A nanobody series against small ribosomal subunit protein bS6m

An arginine, with a long hydrocarbon stem and a positively charged tip, stood out on the helical side of the site on small ribosomal subunit protein bS6m. The same helical stretch presented a lysine and several nonpolar side chains, and neighbouring strands completed the surface.

Target sequence: MPRYELALILKAMQRPETAAALKRTIEALMDRGAIVRDLENLGEKALPYRMSAHNQQHNRGGYFLVDFYAPTTTVESVVEHLSRDIDVIRGNIVKHPLTQELKECEGIVPVPPEEKLYSTKKRRK

Starting nanobody (VHH): QLQLVESGGGLVQAGGSMRLSCAASRNIMMYEMGWHRQAPGKQRELVAKIDSFGIDYADSVKGRFTISRDNTKNTVYLQMNSLKVEDTAVYYCAAEDITGEEEYWGQGTQVTVSS

Predicted structure:
């Protein structure tokens, strides 16, 4: 099964509501045959621009990363599910980045991205 | 059913260190994982807990104990440093679903700190 990363932005909510939304998302993945490896809480942050979701405007959101394996057919179904969850501002799934492994091995610094992927954004911190 | 198995306990001298492990039978990312302890004749007390939202410690162990987890290994750790005789207890691993609906416990591991 391919390995993916879900970049999830939830509405800024209290912990019980955030926990419930995360549970729905993880269950949606697993119900569709995904094997979820990890969930990372990146924290609540100001959004880079005001985002609309479900007829509401948002300036802040809770950022999460979900690392999972899934059948290729699962990805579209999960994105559609997330689009209907009123507590989800955005949900984007990409194939798990191969450069993550290369960046760690090379100490993260100076190498141009062509062998670790062409990244126009040099690495930040 | 989530099964929890503690390991790493034993006898240690005061001032020493010990690491406890709790292996879960399945992925723990949607659980609040915690360590509790019960000394003889005392009530069970929370030592430390960890979930995707953060970590919390009992005041009596802050700065000495560190909880951590590895979701990919379904394991929670408790690193205990600067151990005191008062830390002697049975240590239990516990898991609570992050919505608070289900709770699971291990059978415990004995930690004995001798002076």
């Amino acid at each position: 099964m391919p390995r993916y990363e879900l970049a999830l932005i939830l509405k800024a909510m209290q912990r019980p509501e955030t926990a419930a939304a995360l549970k729905r998302t993880i269950e949606a993945l697993m119900d569709r045959g995904a094997i979820v490896r990890d969930l990372e809480n990146l924290g609540e942050k100001a959004l880079p621009y005001r985002m609309s979701a479900h007829n509401q405007q948002h300036n802040r959101g809770g950022y999460f990363l979900v690392d999972f394996y899934a059948p290729t057919t699962t990805v579209e179904s999960v994105v559609e599910h997330l689009s209907r969850d009123i507590d989800v501002i955005r949900g984007n799934i990409v194939k798990h980045p191969l450069t993550q492994e290369l960046k760690e091995c090379e100490g993260i610094v100076p190498v141009p991205p062509e062998e670790k992927l062409y990244s126009t954004k040099k690495r930040r911190k | 059913q989530l099964q929890l198995v503690e390991s790493g306990g034993g006898l240690v001298q005061a001032g020493g260190s010990m690491r406890l492990s709790c292996a879960a039978s399945r992925n723990i990312m949607m659980y609040e994982m915690g360590w509790h302890r019960q000394a003889p004749g005392k009530q069970r007390e929370l030592v430390a807990k960890i979930d995707s939202f953060g970590i919390d410690y009992a005041d009596s162990v802050k700065g000495r104990f560190t909880i951590s987890r590895d979701n990919t290994k379904n394991t929670v750790y408790l690193q205990m440093n600067s151990l005191k005789v008062e830390d002697t207890a049975v240590y239990y691993c516990a898991a609570e679903d992050i919505t608070g609906e289900e709770e699971y416990w291990g059978q415990g591991t004995q930690v004995t700190v001798s002076s």

All structures and binding changes here were computed from predicted interfaces, and none was measured. Residues were numbered sequentially along each chain, without an antibody numbering scheme. Each step was compared with the working design, the best variant up to that point.

Step 1. Once M30I and F53S were made, the predicted interaction with the target was undermined. In CDR1, M30 had rested against target L22, K23 and I26, while F53 in CDR2 had covered target R15, T18, A19 and L22. The variant could not be placed reliably. Lost nonpolar coverage of the helix was a plausible cause, but neither change could be blamed alone.

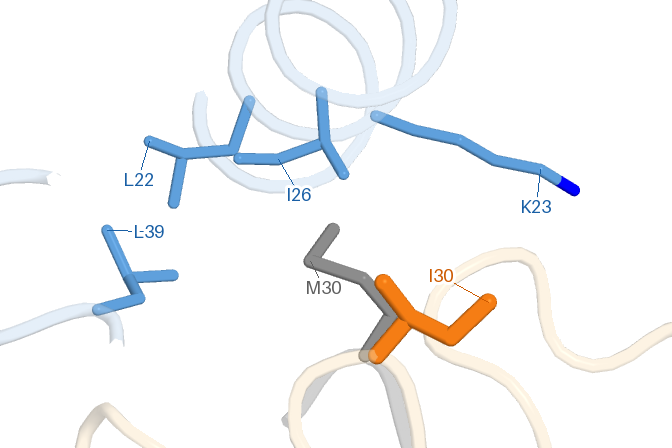
M30I near target L22, K23, I26 and L39, overlaid on the earlier pose, with the old side chain gray, the new one orange and target residues blue. Dashes in these pictures mark polar contacts in a single prediction; some don't hold up in repeat predictions, and the text doesn't count them.

Step 2. For modelled binding, the CDR2 pair S52N and F53E was detrimental. Binder S52 had made a backbone hydrogen bond with target N41, and the F53 ring had lain against the helix. No dependable pose emerged. Glutamate could in principle pair with target R15, but it was probably a poor substitute for a ring beside target A19 and L22.

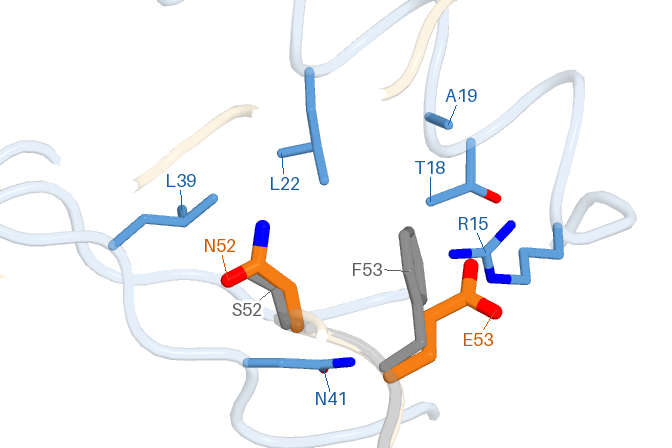
F53E and S52N overlaid on the earlier pose, with target R15, A19, L22 and N41.

Step 3. In the computational screen, M29G with M30Y was predicted to weaken binding. These CDR1 methionines had spanned the site, M29 along target strand residues V36, R37, D38 and L39, and M30 on the helix. One flexible side chain was removed and the other became a rigid ring, leaving the binding geometry uncertain.

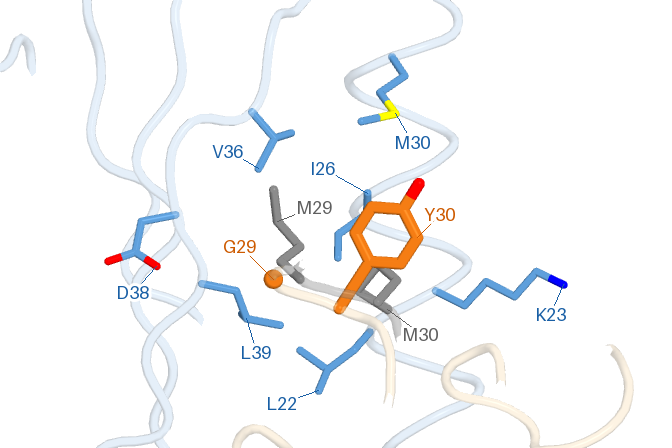
M30Y and M29G in the binder, with target L22, K23, I26, V36, D38 and L39.

Step 4. With M30Y and T99S in place, the computed interaction was weakened. T99 in CDR3 had only grazed target A20 and K23, whereas binder M30 had been seated on the helix. That made the tyrosine the likelier cause, although the changes were not separated and the new contacts were unresolved.

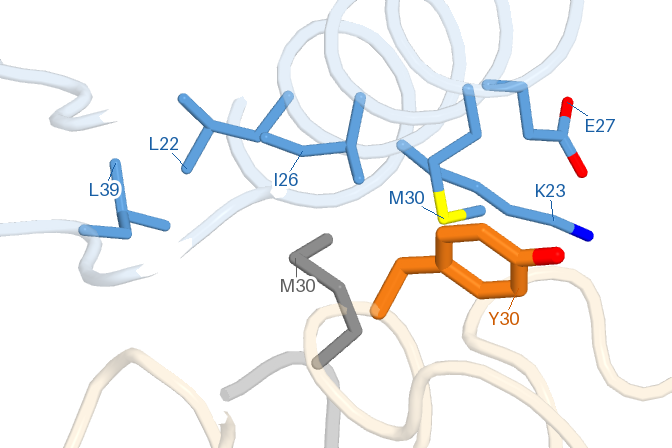
M30Y in the binder, with target L22, K23, I26 and L39.

Step 5. M29G alone was detrimental to predicted binding. Glycine removed the side chain that had lain along target V36 through L39, and the variant had no trustworthy placement. The methionine evidently mattered, probably through its packing on the strand, though glycine may also have loosened CDR1.

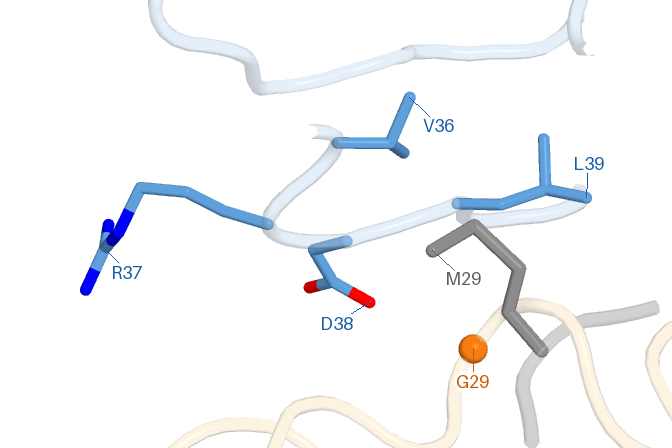
M29G beside target V36, R37, D38 and L39.

Step 6. M30R with D97S was predicted to weaken binding. Both original residues had engaged target K23, binder M30 by packing and D97 in CDR3 through a salt bridge. The new arrangement was uncertain, but removing a negative charge and adding a positive one near a lysine was plausibly unfavorable.

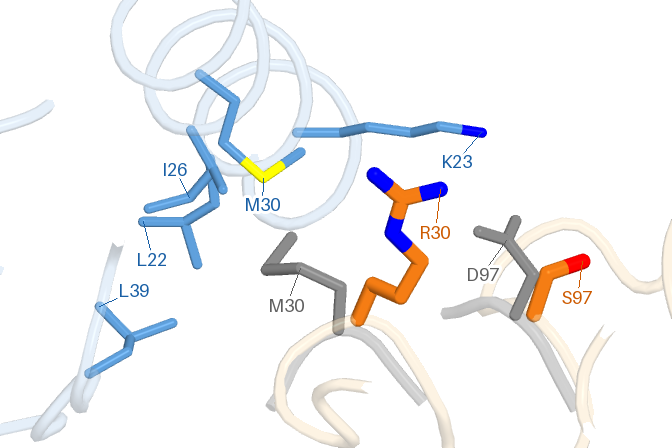
M30R and D97S overlaid on the earlier pose, with target L22, K23 and I26.

Step 7. Once D51T was made, the modelled interaction was undermined. D51 in CDR2 had formed a salt bridge with target R15, which neutral threonine could not reproduce. Without a reliable pose, loss of that pairing could not be distinguished from an effect on loop shape. The starting nanobody remained the working design.

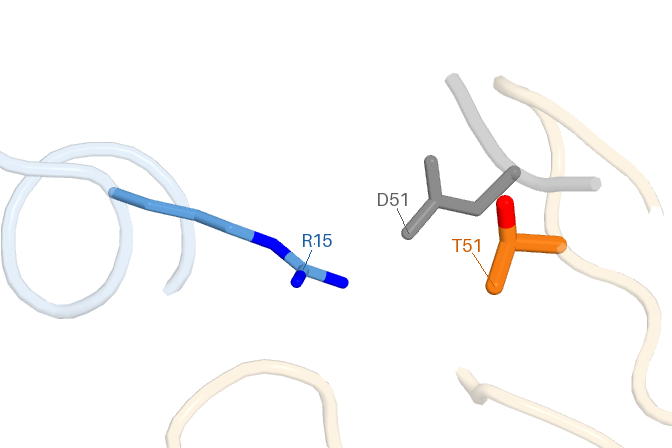
D51T beside target R15.

Step 8. For predicted binding, S52I was strongly beneficial. Isoleucine kept the backbone hydrogen bond to target N41 and added packing against target L39, suggesting that a branched nonpolar side chain suited this strand surface better than a small hydroxyl. The salt bridge between binder D51 and target R15 disappeared, so it was dispensable in this setting. S52I was carried forward.

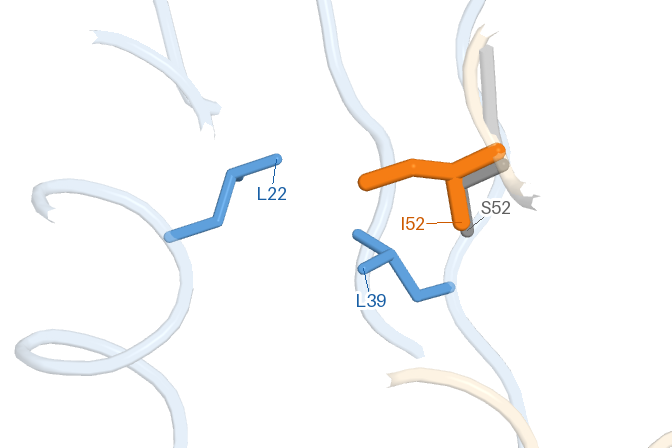
S52I with target L22 and L39.

Step 9. G54E was predicted to leave binding about unchanged. G54 in CDR2 had made no persistent contact, and glutamate formed a salt bridge with target R15. The cost of drawing charged groups out of water may have offset their attraction. The change was not kept at this step.

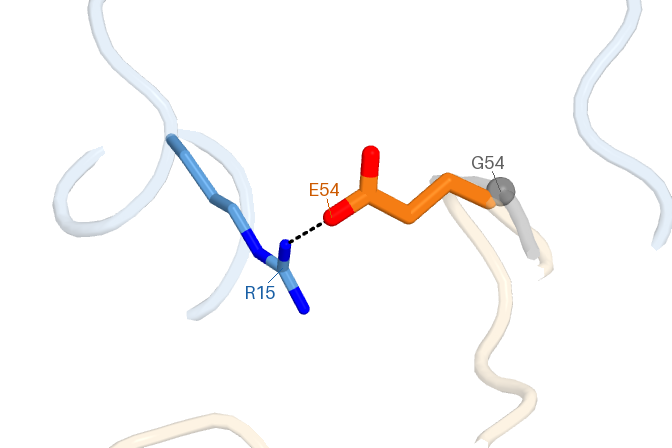
G54E beside target R15.

Step 10. Once F53W and T99L were made, the computed interaction was strengthened. Tryptophan covered target R15, T18 and A19 as phenylalanine had, but with a broader ring system. Binder T99 had merely brushed target K23, and leucine settled against target A19. Binder M30 lost contact with target I26, and binder D97 and E101 lost their salt bridges to target K23. Added nonpolar surface apparently outweighed those losses, though the share of each change was unknown. Both entered the working design.

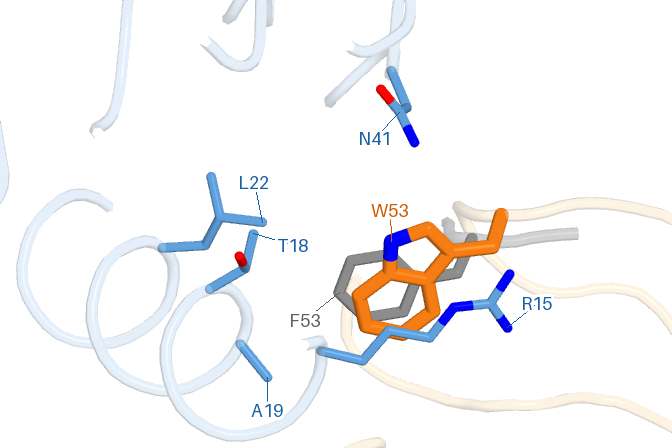
F53W with target R15, T18, A19 and L22.

Step 11. For modelled binding, I52W with L99F was severely detrimental. Binder I52 had held the backbone hydrogen bond to target N41, and L99 had sat on target A19. No credible pose was found with the aromatic replacements, and either or both may have been too bulky.

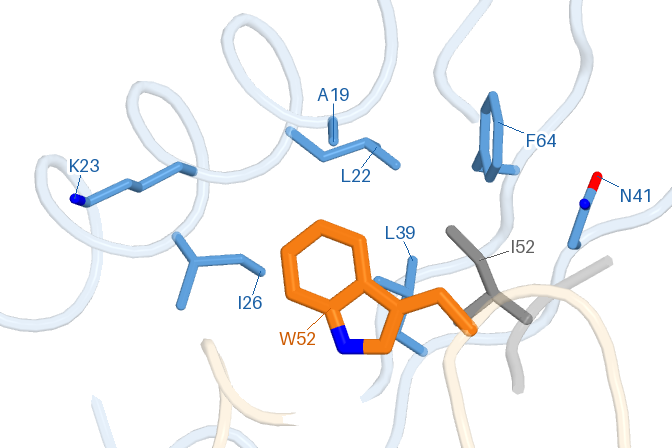
I52W among target L22, L39, N41 and F64.

Step 12. G54E with I98L was predicted to strengthen binding. Glutamate again reached target R15 where glycine had made no lasting contact, and leucine in CDR3 lay against target A19 as isoleucine had. Binder M30 gained contact with target A19, and binder L99 with target P16. Since G54E alone had been neutral earlier, the differently branched leucine may have let the loop seat better. Both changes were carried forward.

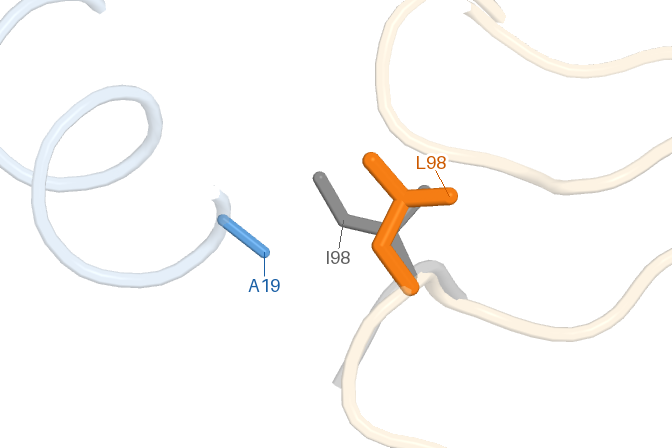
I98L beside target A19, with the old binder overlaid on the new pose.

Step 13. Once L99I was made, the predicted interaction was undermined. Leucine had contacted target P16 and A19, whereas isoleucine contacted A19 and A20. Branching closer to the backbone seemingly cost the reach to the proline, and a new contact between binder M29 and target I26 did not compensate.

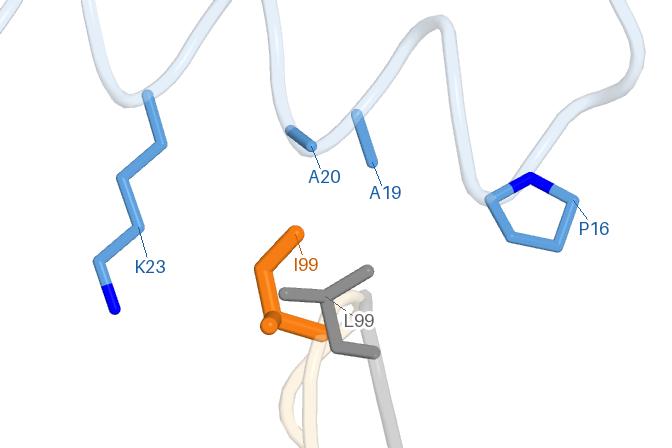
L99I with target P16, A19, A20 and K23.

Step 14. For computed binding, W53S with L99F was highly detrimental. Binder W53 had lain against target R15 and T18, and L99 against target P16 and A19. The variant could not be positioned with confidence. Losing the large ring was a plausible cause, but L99F had also been present in the steep decline of step 11 and could have contributed.

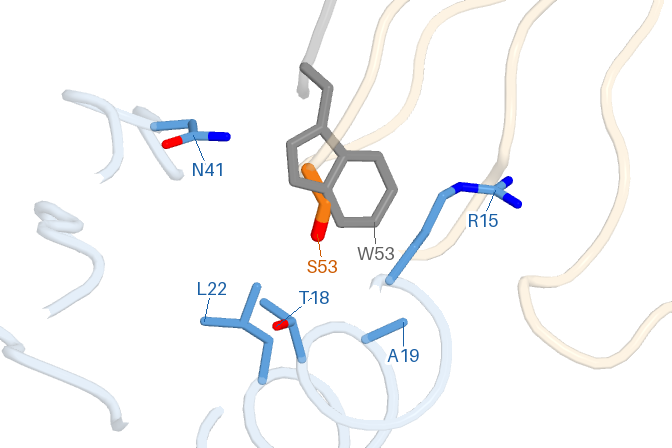
W53S with target R15, T18, A19 and L22.

Step 15. The reversion E54G was predicted to leave binding essentially unchanged. It removed the salt bridge to target R15, and glycine supplied no stable contact in its place. This agreed with step 9 and pointed to I98L as the main source of the gain in step 12. The working design retained E54.

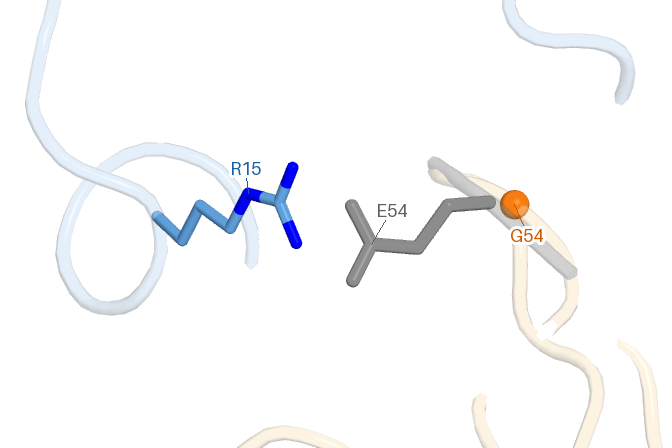
E54G beside target R15.

Step 16. Once N27L and I52T were made, the modelled interaction was greatly weakened. N27 in CDR1 had skimmed target V36, and leucine now met the target's own M30. Threonine contacted target L39, N41 and F64 but lacked the backbone hydrogen bond that I52 had made to N41. Binder D51 regained its salt bridge to target R15, and binder W53 gained target A19 and L22 as binder M30 lost them. The missing hydrogen bond and displaced methionine may have mattered, but with contacts also gained, the size of the decline was not clearly explained.

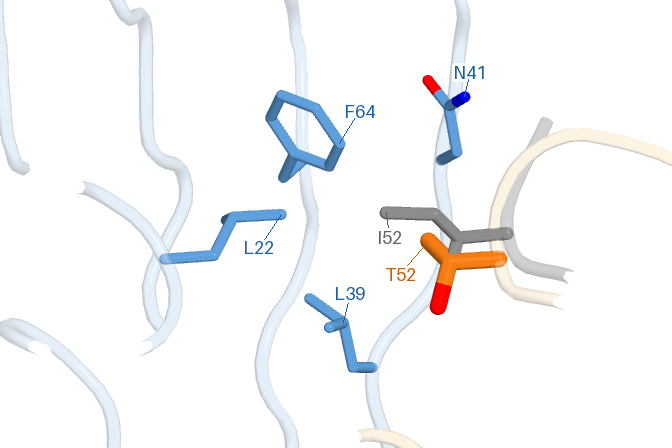
I52T with target L22, L39, N41 and F64.

The best design overall was the one from step 12, carrying S52I, F53W, G54E, I98L and T99L. It was predicted to bind far better than the start, and its interface was modelled with confidence.

Final sequence: QLQLVESGGGLVQAGGSMRLSCAASRNIMMYEMGWHRQAPGKQRELVAKIDIWEIDYADSVKGRFTISRDNTKNTVYLQMNSLKVEDTAVYYCAAEDLLGEEEYWGQGTQVTVSS

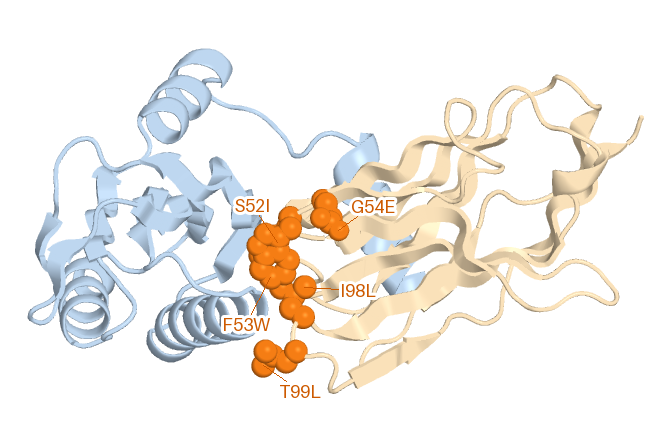
The whole final complex, with the target pale blue, the binder pale orange and side chains that differ from the start as orange spheres.

Taken together, the predictions favored closely fitted nonpolar side chains across the target's helix and strands. In CDR1, they favored methionine at 29 against target V36, D38 and L39, and probably at 30 against target A19, L22 and K23, although that position was only changed alongside others. In CDR2, they favored isoleucine at 52, with its backbone hydrogen bond to target N41, and a large aromatic at 53 against target R15 and T18. In CDR3, leucine was preferred to isoleucine at both 98 and 99, together covering target A19 and P16. Framework N71 and T72 completed the interface at target D38 and R37 but were never varied.

Salt bridges were a less dependable guide: the one from binder E54 added little, and others were lost as predicted binding improved, though replacing D51 in the starting design was unfavorable. The predictions also argued against glycine at binder position 29. With the doubt that attends paired changes, they disfavored tyrosine, arginine or isoleucine at 30, polar or very bulky residues at 52, serine or glutamate at 53, and phenylalanine at 99.